Reading a nanobody interface, mutation by mutation

The target is a bacterial protein containing a polymerase nucleotidyl transferase domain. Our binder, a nanobody of 116 residues, meets it at a largely helical surface bordered by strand and loop residues.

Target sequence: MAAKDPEDPVLERFRGAARKLYGERVARLVLFGSRARGDARPDSDYDIAVFLHGDIPDRIEEIYRLADISSAILEETGEFVHAMPYRAEAYDERTPLMHEIRREGLTL

Starting nanobody: QLQLVESGGGLVQAGGSLRLSCTASGSAVLMGWFRQGPGKEREFVAVIIRSRGKTYYVDSVKGRFTISRDNAKNTLYLQMNSLKSEDTAVYYCAALALDPNPAIYWGKGTRVTVSS

Co-folded model of the target and the binder:
Amino acid sequence: MAAKDPEDPVLERFRGAARKLYGERVARLVLFGSRARGDARPDSDYDIAVFLHGDIPDRIEEIYRLADISSAILEETGEFVHAMPYRAEAYDERTPLMHEIRREGLTL
Amino acid sequence: QLQLVESGGGLVQAGGSLRLSCTASGSAVLMGWFRQGPGKEREFVAVIIRSRGKTYYVDSVKGRFTISRDNAKNTLYLQMNSLKSEDTAVYYCAALALDPNPAIYWGKGTRVTVSS
């Protein structure tokens, strides 16, 4: 019975672009940080972790590819998406960041 | 920790030009300009991606502003032509850096005032 939240057009754009770029390699897309907790200010960034199946032999190149997506969203909406790629297995690592993501993250 | 220092702001008459600079203490994947006008929230102006040189602009500045960077100097530029009073704002340099941490870093800003 919970009402559907309005879809955030920033998240819709990011999800679509990330799935177009990576296809079936996308294991998870997780929003975290203040936007996921619900305590974001209007000018807060969107923090998104992109978990990919398979190896990431050139992580810097994937960061650039995600930056293309973020820049297009920034041009279209004025909102900044800080997106970082990880191997799918990293989701279960015992680091402070992954703890936050598992605990408070919202899967897209 | 990446440091960003803006310069080049000032008072300029409408229709005039101004060039902003932002020097980074290290390499950045993406660099850009944002601005905050009086009583307004910060808004996107322009961004450039290091590896591709690809540029993006907010609609209100297209054709008037040009973003560029000099990778050898770790310096980002914003050439602002045909300035309008609505361009009055504090302009902030921003960068996505990998080192020491993947994070977005912000400069302290440089003020641009466009008088009629």

Every structure and every effect on binding described here is computed rather than measured. Residues are numbered sequentially along each chain, without an antibody numbering scheme.

The target's helical surface mixes nonpolar and aromatic side chains (Ile60, Ile63, Tyr64, Leu74) with acidic ones (Glu61, Asp68, Glu75). Beside it lie the strand residues Phe80, His82 and Met84. Each design is made from the current lead and compared with it, and the starting nanobody is our first lead.

Is V29F tolerated without loss of affinity?

Result: No, predicted affinity falls sharply. Val29, in the binder's first complementarity-determining loop (CDR1), rests against target Ile63 and Tyr64. With phenylalanine there, the nanobody cannot be placed reliably, which suggests too little room for a ring. Valine stays.

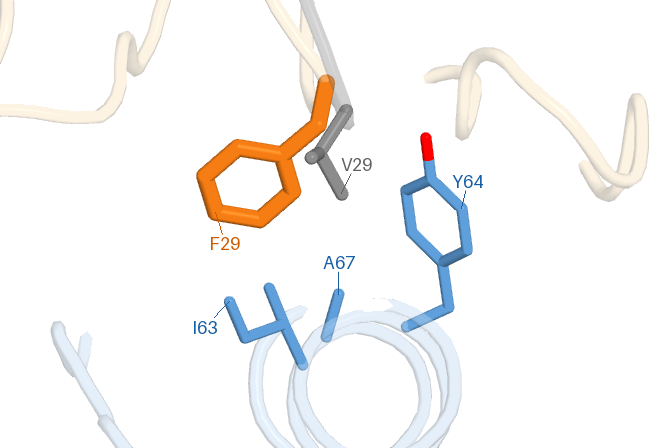
V29F with target Ile63, Tyr64 and Ala67, showing the old side chain in gray, the new one in orange and target residues in blue. Only one of the repeated predictions is pictured each time, with dashes for its possible hydrogen bonds; the text goes by what most predictions agree on, which may be fewer bonds.

Would swapping the current lead for a design with S51T and L96R improve our binder?

Result: No, the prediction is a setback. Binder Ser51, in CDR2, touches target Tyr64, while Leu96, in CDR3, only grazes target His82 and Met84. The double mutant has no dependable bound arrangement. Burying arginine's charge could be costly, but we cannot separate the two mutations, and neither is kept.

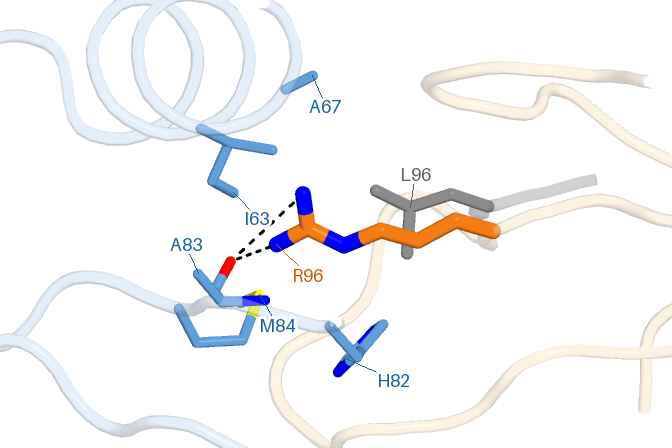
L96R with target Ile63, Ala67, His82, Ala83 and Met84.

Is the Y56H design worse at binding than the current lead?

Result: No, it is predicted to be equivalent. Binder Tyr56, at the edge of CDR2, lies across target Ser71, Ala72 and Glu75. Histidine gives up Ala72, keeps the others and hydrogen-bonds to Glu75, while binder Trp106 picks up target Phe80. These changes appear to balance, and tyrosine stays.

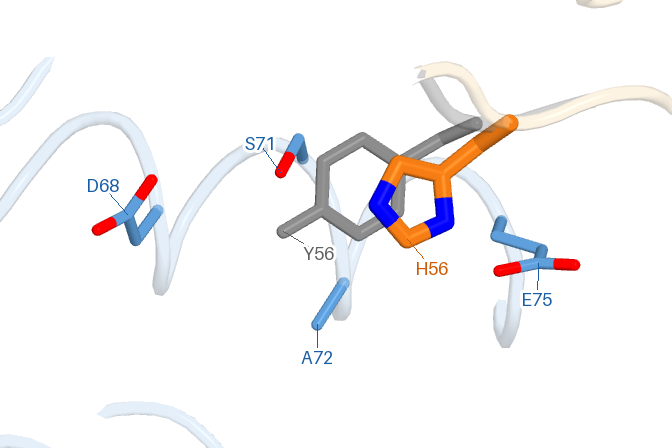
Y56H with target Asp68, Ser71, Ala72 and Glu75.

Can the binder accept S51W without losing affinity?

Result: Yes, with computed affinity about unchanged. Tryptophan keeps serine's contact with target Tyr64 and adds a hydrogen bond to it. There seems to be room here for bulk but little reward for it, so the lead stands.

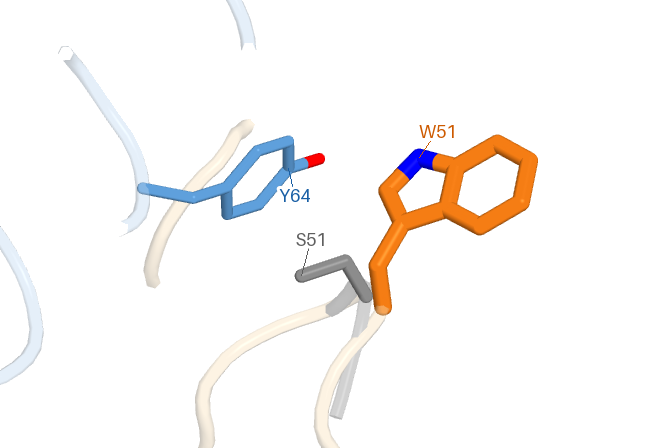
S51W beside target Tyr64.

Would replacing the current lead with the Y56N design be an improvement?

Result: No, it is modelled as a lateral change. Asparagine trades the ring's broad packing for a hydrogen bond to target Ser71 and still touches Glu75. Binder Val47 also reaches that serine. As with histidine, a smaller polar side chain seems sufficient, though we keep Tyr56.

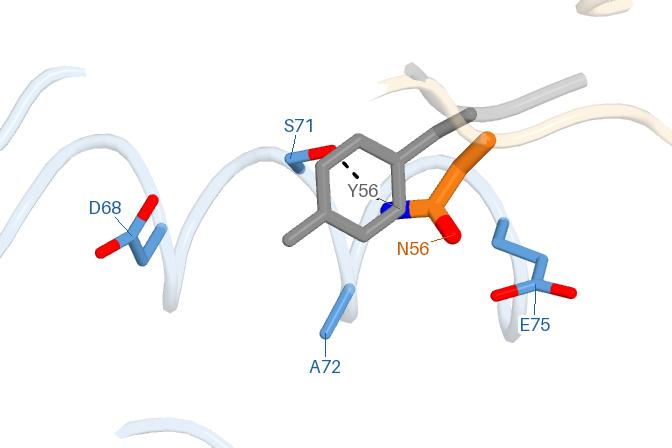
Y56N with target Asp68, Ser71, Ala72 and Glu75.

Is I104L tolerated with affinity intact?

Result: Yes, expected affinity is about the same. Binder Ile104, in CDR3, sits against target Phe80 and His82. Leucine, equal in size but differently branched, retains only Phe80, which is apparently enough. The lead is unchanged.

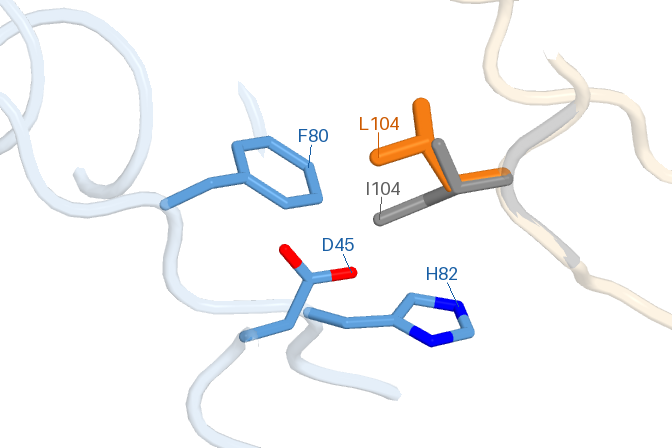
I104L with target Asp45, Phe80 and His82.

Does the I104V design bind less well than the current lead?

Result: Yes, it is predicted to be worse. Valine is one carbon shorter than the isoleucine that spans target Phe80 and His82, and no trustworthy complex emerges. Since leucine is tolerated, we can infer that reach matters more here than branching. Ile104 stays.

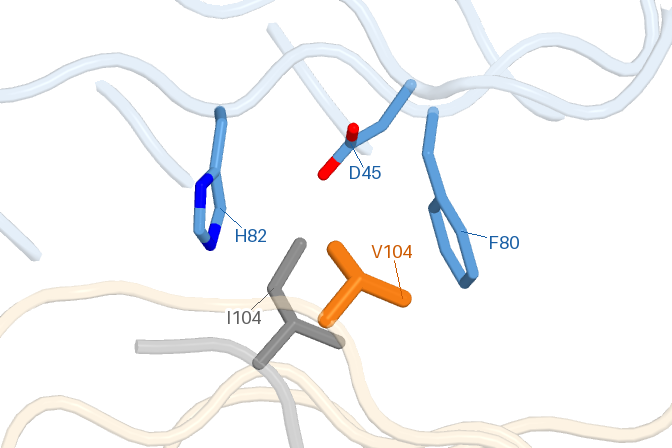
I104V with target Asp45, Phe80 and His82.

Would we gain by exchanging the current lead for the L30F design?

Result: No, it is a computed setback. Binder Leu30, in CDR1, only brushes target Ala67, Ser71 and Phe80, yet phenylalanine leaves the binding geometry uncertain. Light contact need not mean spare room, and a rigid ring may fit poorly here. We keep leucine.

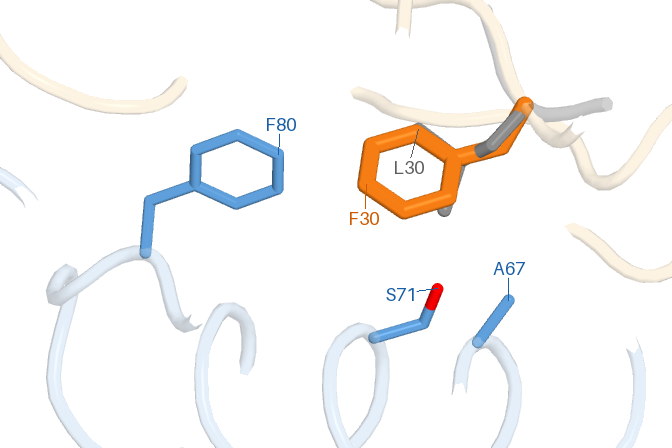
L30F with target Ala67, Ser71 and Phe80.

Is the K54Y design a weaker binder than the current lead?

Result: Yes, it is predicted to be far weaker. Binder Lys54, in CDR2, makes only marginal contact with target Asp68, and the tyrosine design finds no convincing placement. Losing a positive charge near an acidic surface may matter, but the contacts do not explain so large a drop. Lysine stays.

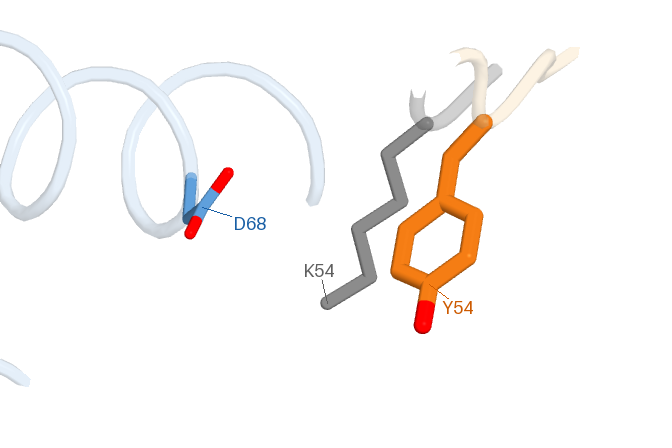
K54Y beside target Asp68.

Is L98M tolerated without a cost in affinity?

Result: No, modelled affinity drops. Binder Leu98, in CDR3, nestles against target Ile60 and Ile63, whereas the methionine design gives no reliable complex. Branched leucine may suit this nonpolar patch better than a flexible chain, at least in this version of the binder, and it is retained.

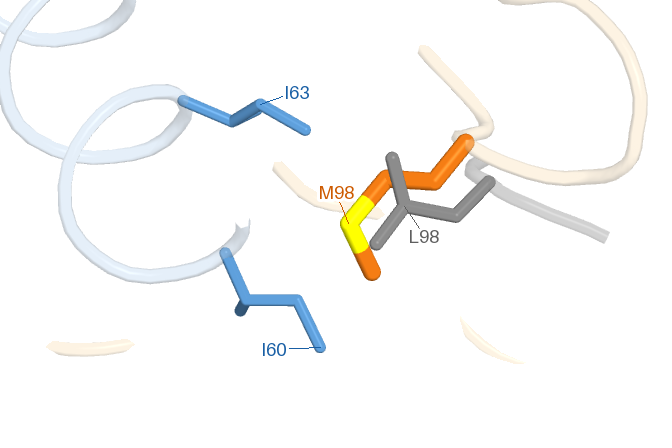
L98M with target Ile60 and Ile63.

Would swapping the current lead for the P102L design improve binding?

Result: Yes, a large improvement is predicted. Binder Pro102, in CDR3, touches target Met84. Leucine keeps that contact, reaches target Ile63 and makes a backbone hydrogen bond to His82. Replacing proline frees a backbone NH and relaxes the chain's geometry, so the gain plausibly combines backbone bonding with fuller nonpolar packing. This design becomes the current lead.

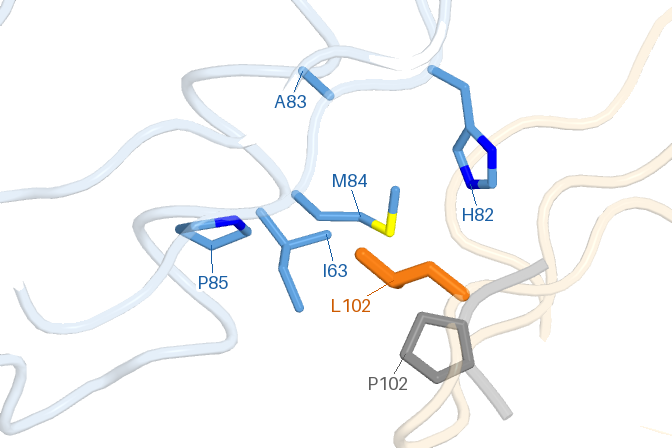
P102L with target Ile63, His82, Ala83, Met84 and Pro85.

Is the S51R design worse at binding than this new lead?

Result: No, it is computed to be better. Arginine preserves serine's contact with target Tyr64 and adds a salt bridge to Glu61. Its binder neighbour Arg52 loses its own bridge to Glu61 and its packing against target Asp68. Because tryptophan brings no gain at position 51, charge is a likelier cause than size. S51R is carried forward.

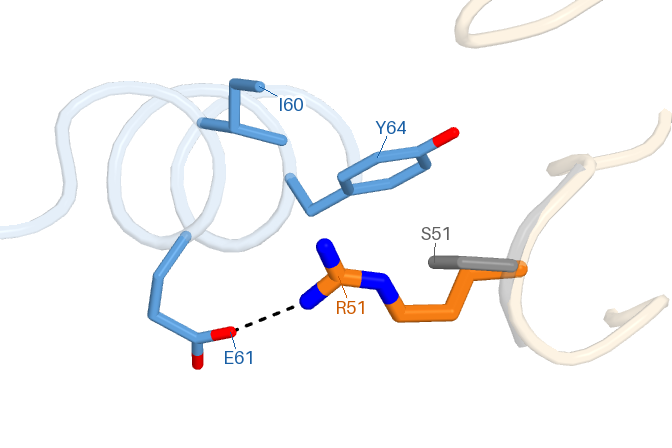
S51R with target Ile60, Glu61 and Tyr64.

Are R50I and A103T together tolerated without loss of affinity?

Result: Yes, and predicted affinity even improves. Binder position 50, in CDR2, hardly meets target Tyr64 before or after, and position 103, in CDR3, has no lasting target contact either way. Elsewhere, binder Arg52 recovers its Glu61 bridge and Asp68 packing, and the backbone of binder Pro100 hydrogen-bonds to target Arg59. The effect may be indirect, through loop shape, and neither mutation can take the credit alone. Both join the current lead.

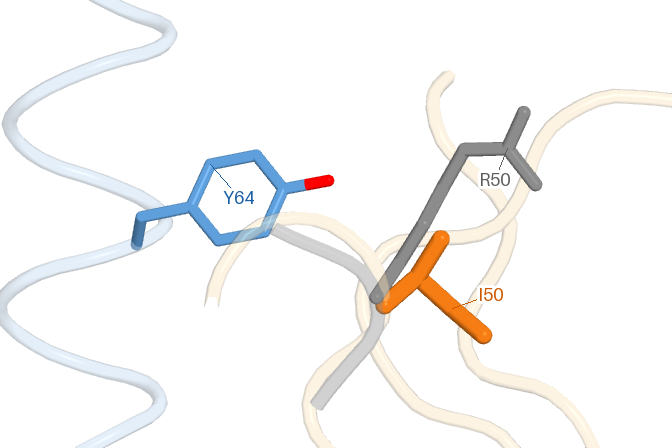
R50I beside target Tyr64.

Would a design with I49M and L102F improve on the current lead?

Result: No, the prediction is a sideways move. In CDR2, binder Ile49 contacts target Tyr64 and Asp68, while methionine contacts Ala67 and Asp68. Phenylalanine at 102 keeps leucine's interactions and adds target Ile60. Binder Arg42 gains packing with target Asp43, but binder Leu30 leaves target Ala67, and binder Arg52 loses its Glu61 bridge and Asp68 packing. Gains and losses may cancel, and neither mutation is adopted.

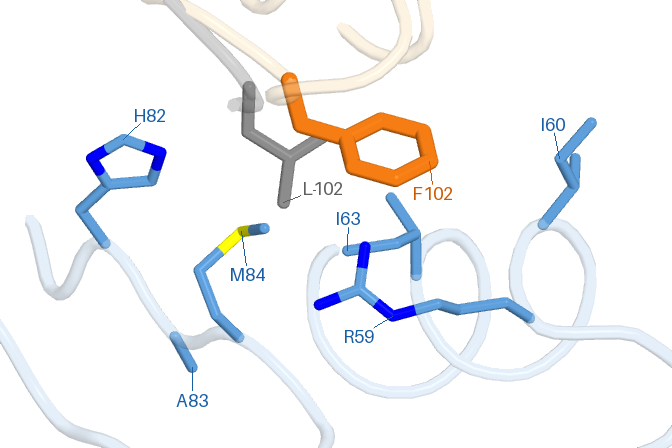
L102F with target Arg59, Ile60, Ile63, His82, Ala83 and Met84.

Does the I49S design bind more weakly than the current lead?

Result: No, its modelled binding is equivalent. Serine scarcely reaches target Tyr64 and Asp68, where isoleucine packs. Binder Leu102 gains packing against target His82, while binder Glu41 and Arg52 stop packing against target Pro42 and Asp68, respectively, and the bond from binder Pro100 to target Arg59 disappears. The contacts do not explain why this costs so little. Ile49 stays.

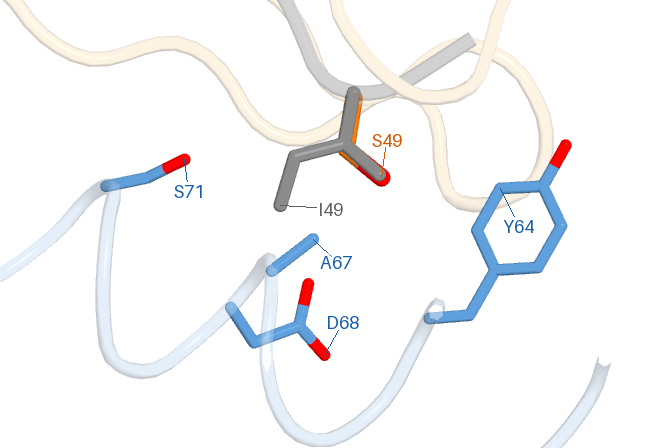
I49S with target Tyr64, Ala67, Asp68 and Ser71.

Can the lead take R51K and keep its affinity?

Result: Yes, expected affinity is about unchanged. Like arginine, lysine forms a salt bridge with target Glu61 and lies along Tyr64. This supports the idea that a long, positively charged side chain is what counts here. Arg51 remains.

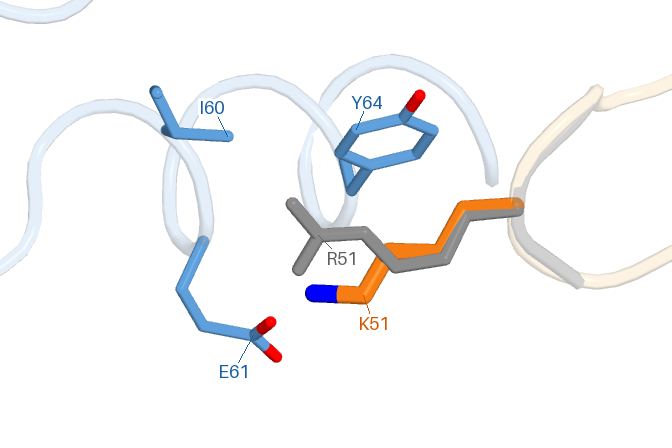
R51K with target Ile60, Glu61 and Tyr64.

Would L98M, now made in the current lead, improve our binder?

Result: No, it is computed to be a lateral change. Binder Leu98 now packs only against target Ile60, and methionine keeps that contact and adds Tyr64. The same mutation is harmful in the starting nanobody, perhaps because Leu102 is not there to cover target Ile63. A mutation's effect can depend on its background. We keep Leu98.

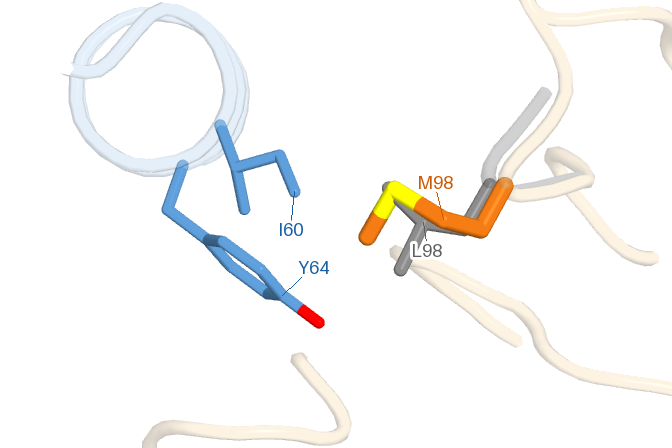
L98M with target Ile60 and Tyr64.

Is the L102S design worse at binding than the current lead?

Result: Yes, it is predicted to be worse. Serine keeps the backbone hydrogen bond to target His82 but loses leucine's contacts with Ile63 and Met84. Target Tyr64 gains contact with binder Leu98 and loses it with Ile49, and binder Arg52 gives up its Glu61 bridge and Asp68 packing. The backbone bond alone seems insufficient without a nonpolar side chain, so Leu102 stays.

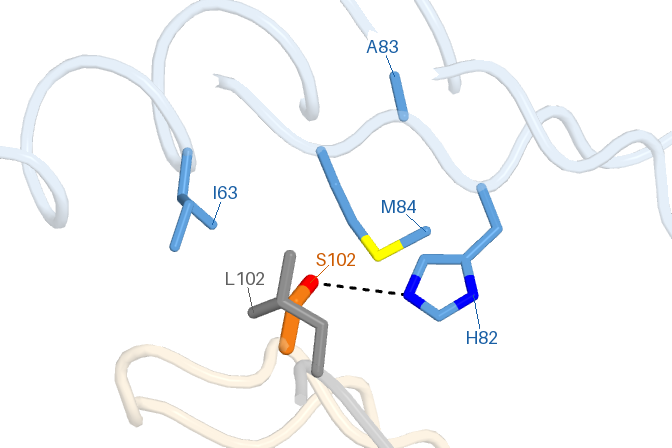
L102S with target Ile63, His82, Ala83 and Met84.

The best design overall carries R50I, S51R, P102L and A103T. It is predicted to bind far better than the starting nanobody, and its interface is modelled with confidence.

Final nanobody: QLQLVESGGGLVQAGGSLRLSCTASGSAVLMGWFRQGPGKEREFVAVIIIRRGKTYYVDSVKGRFTISRDNAKNTLYLQMNSLKSEDTAVYYCAALALDPNLTIYWGKGTRVTVSS

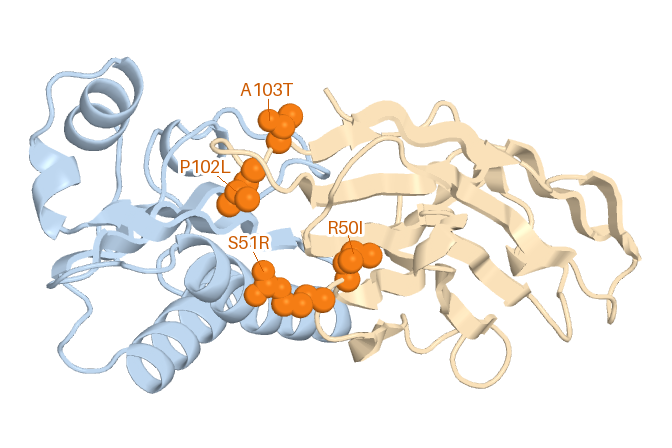
The whole final complex, with the target in pale blue, the binder in pale orange and the side chains that differ from the start as orange spheres.

So what does this target want from a binder? The predictions favor a sizeable nonpolar side chain at binder position 102, covering target Ile63 and Met84 while the backbone bonds to His82. They also favor arginine or lysine at 51, facing target Glu61 and Tyr64. Ile50 and Thr103 are supported only as a pair.

Around these, the modelled interface rests on binder Val29 against target Ile63 and Tyr64, Leu98 against target Ile60, and isoleucine or leucine at 104 against target Phe80. Binder Phe34, Phe44 and Val47 gather around target Leu74, and binder Arg52 and Lys62 pair with the target's acidic side chains, although none of these is varied here. Binder positions 49 and 56 are more forgiving and accept smaller polar residues.

The predictions argue against phenylalanine at binder position 29 or 30, tyrosine in place of Lys54, valine at 104, proline or serine at 102, and the combination of S51T with L96R. Methionine at 98 is at best neutral.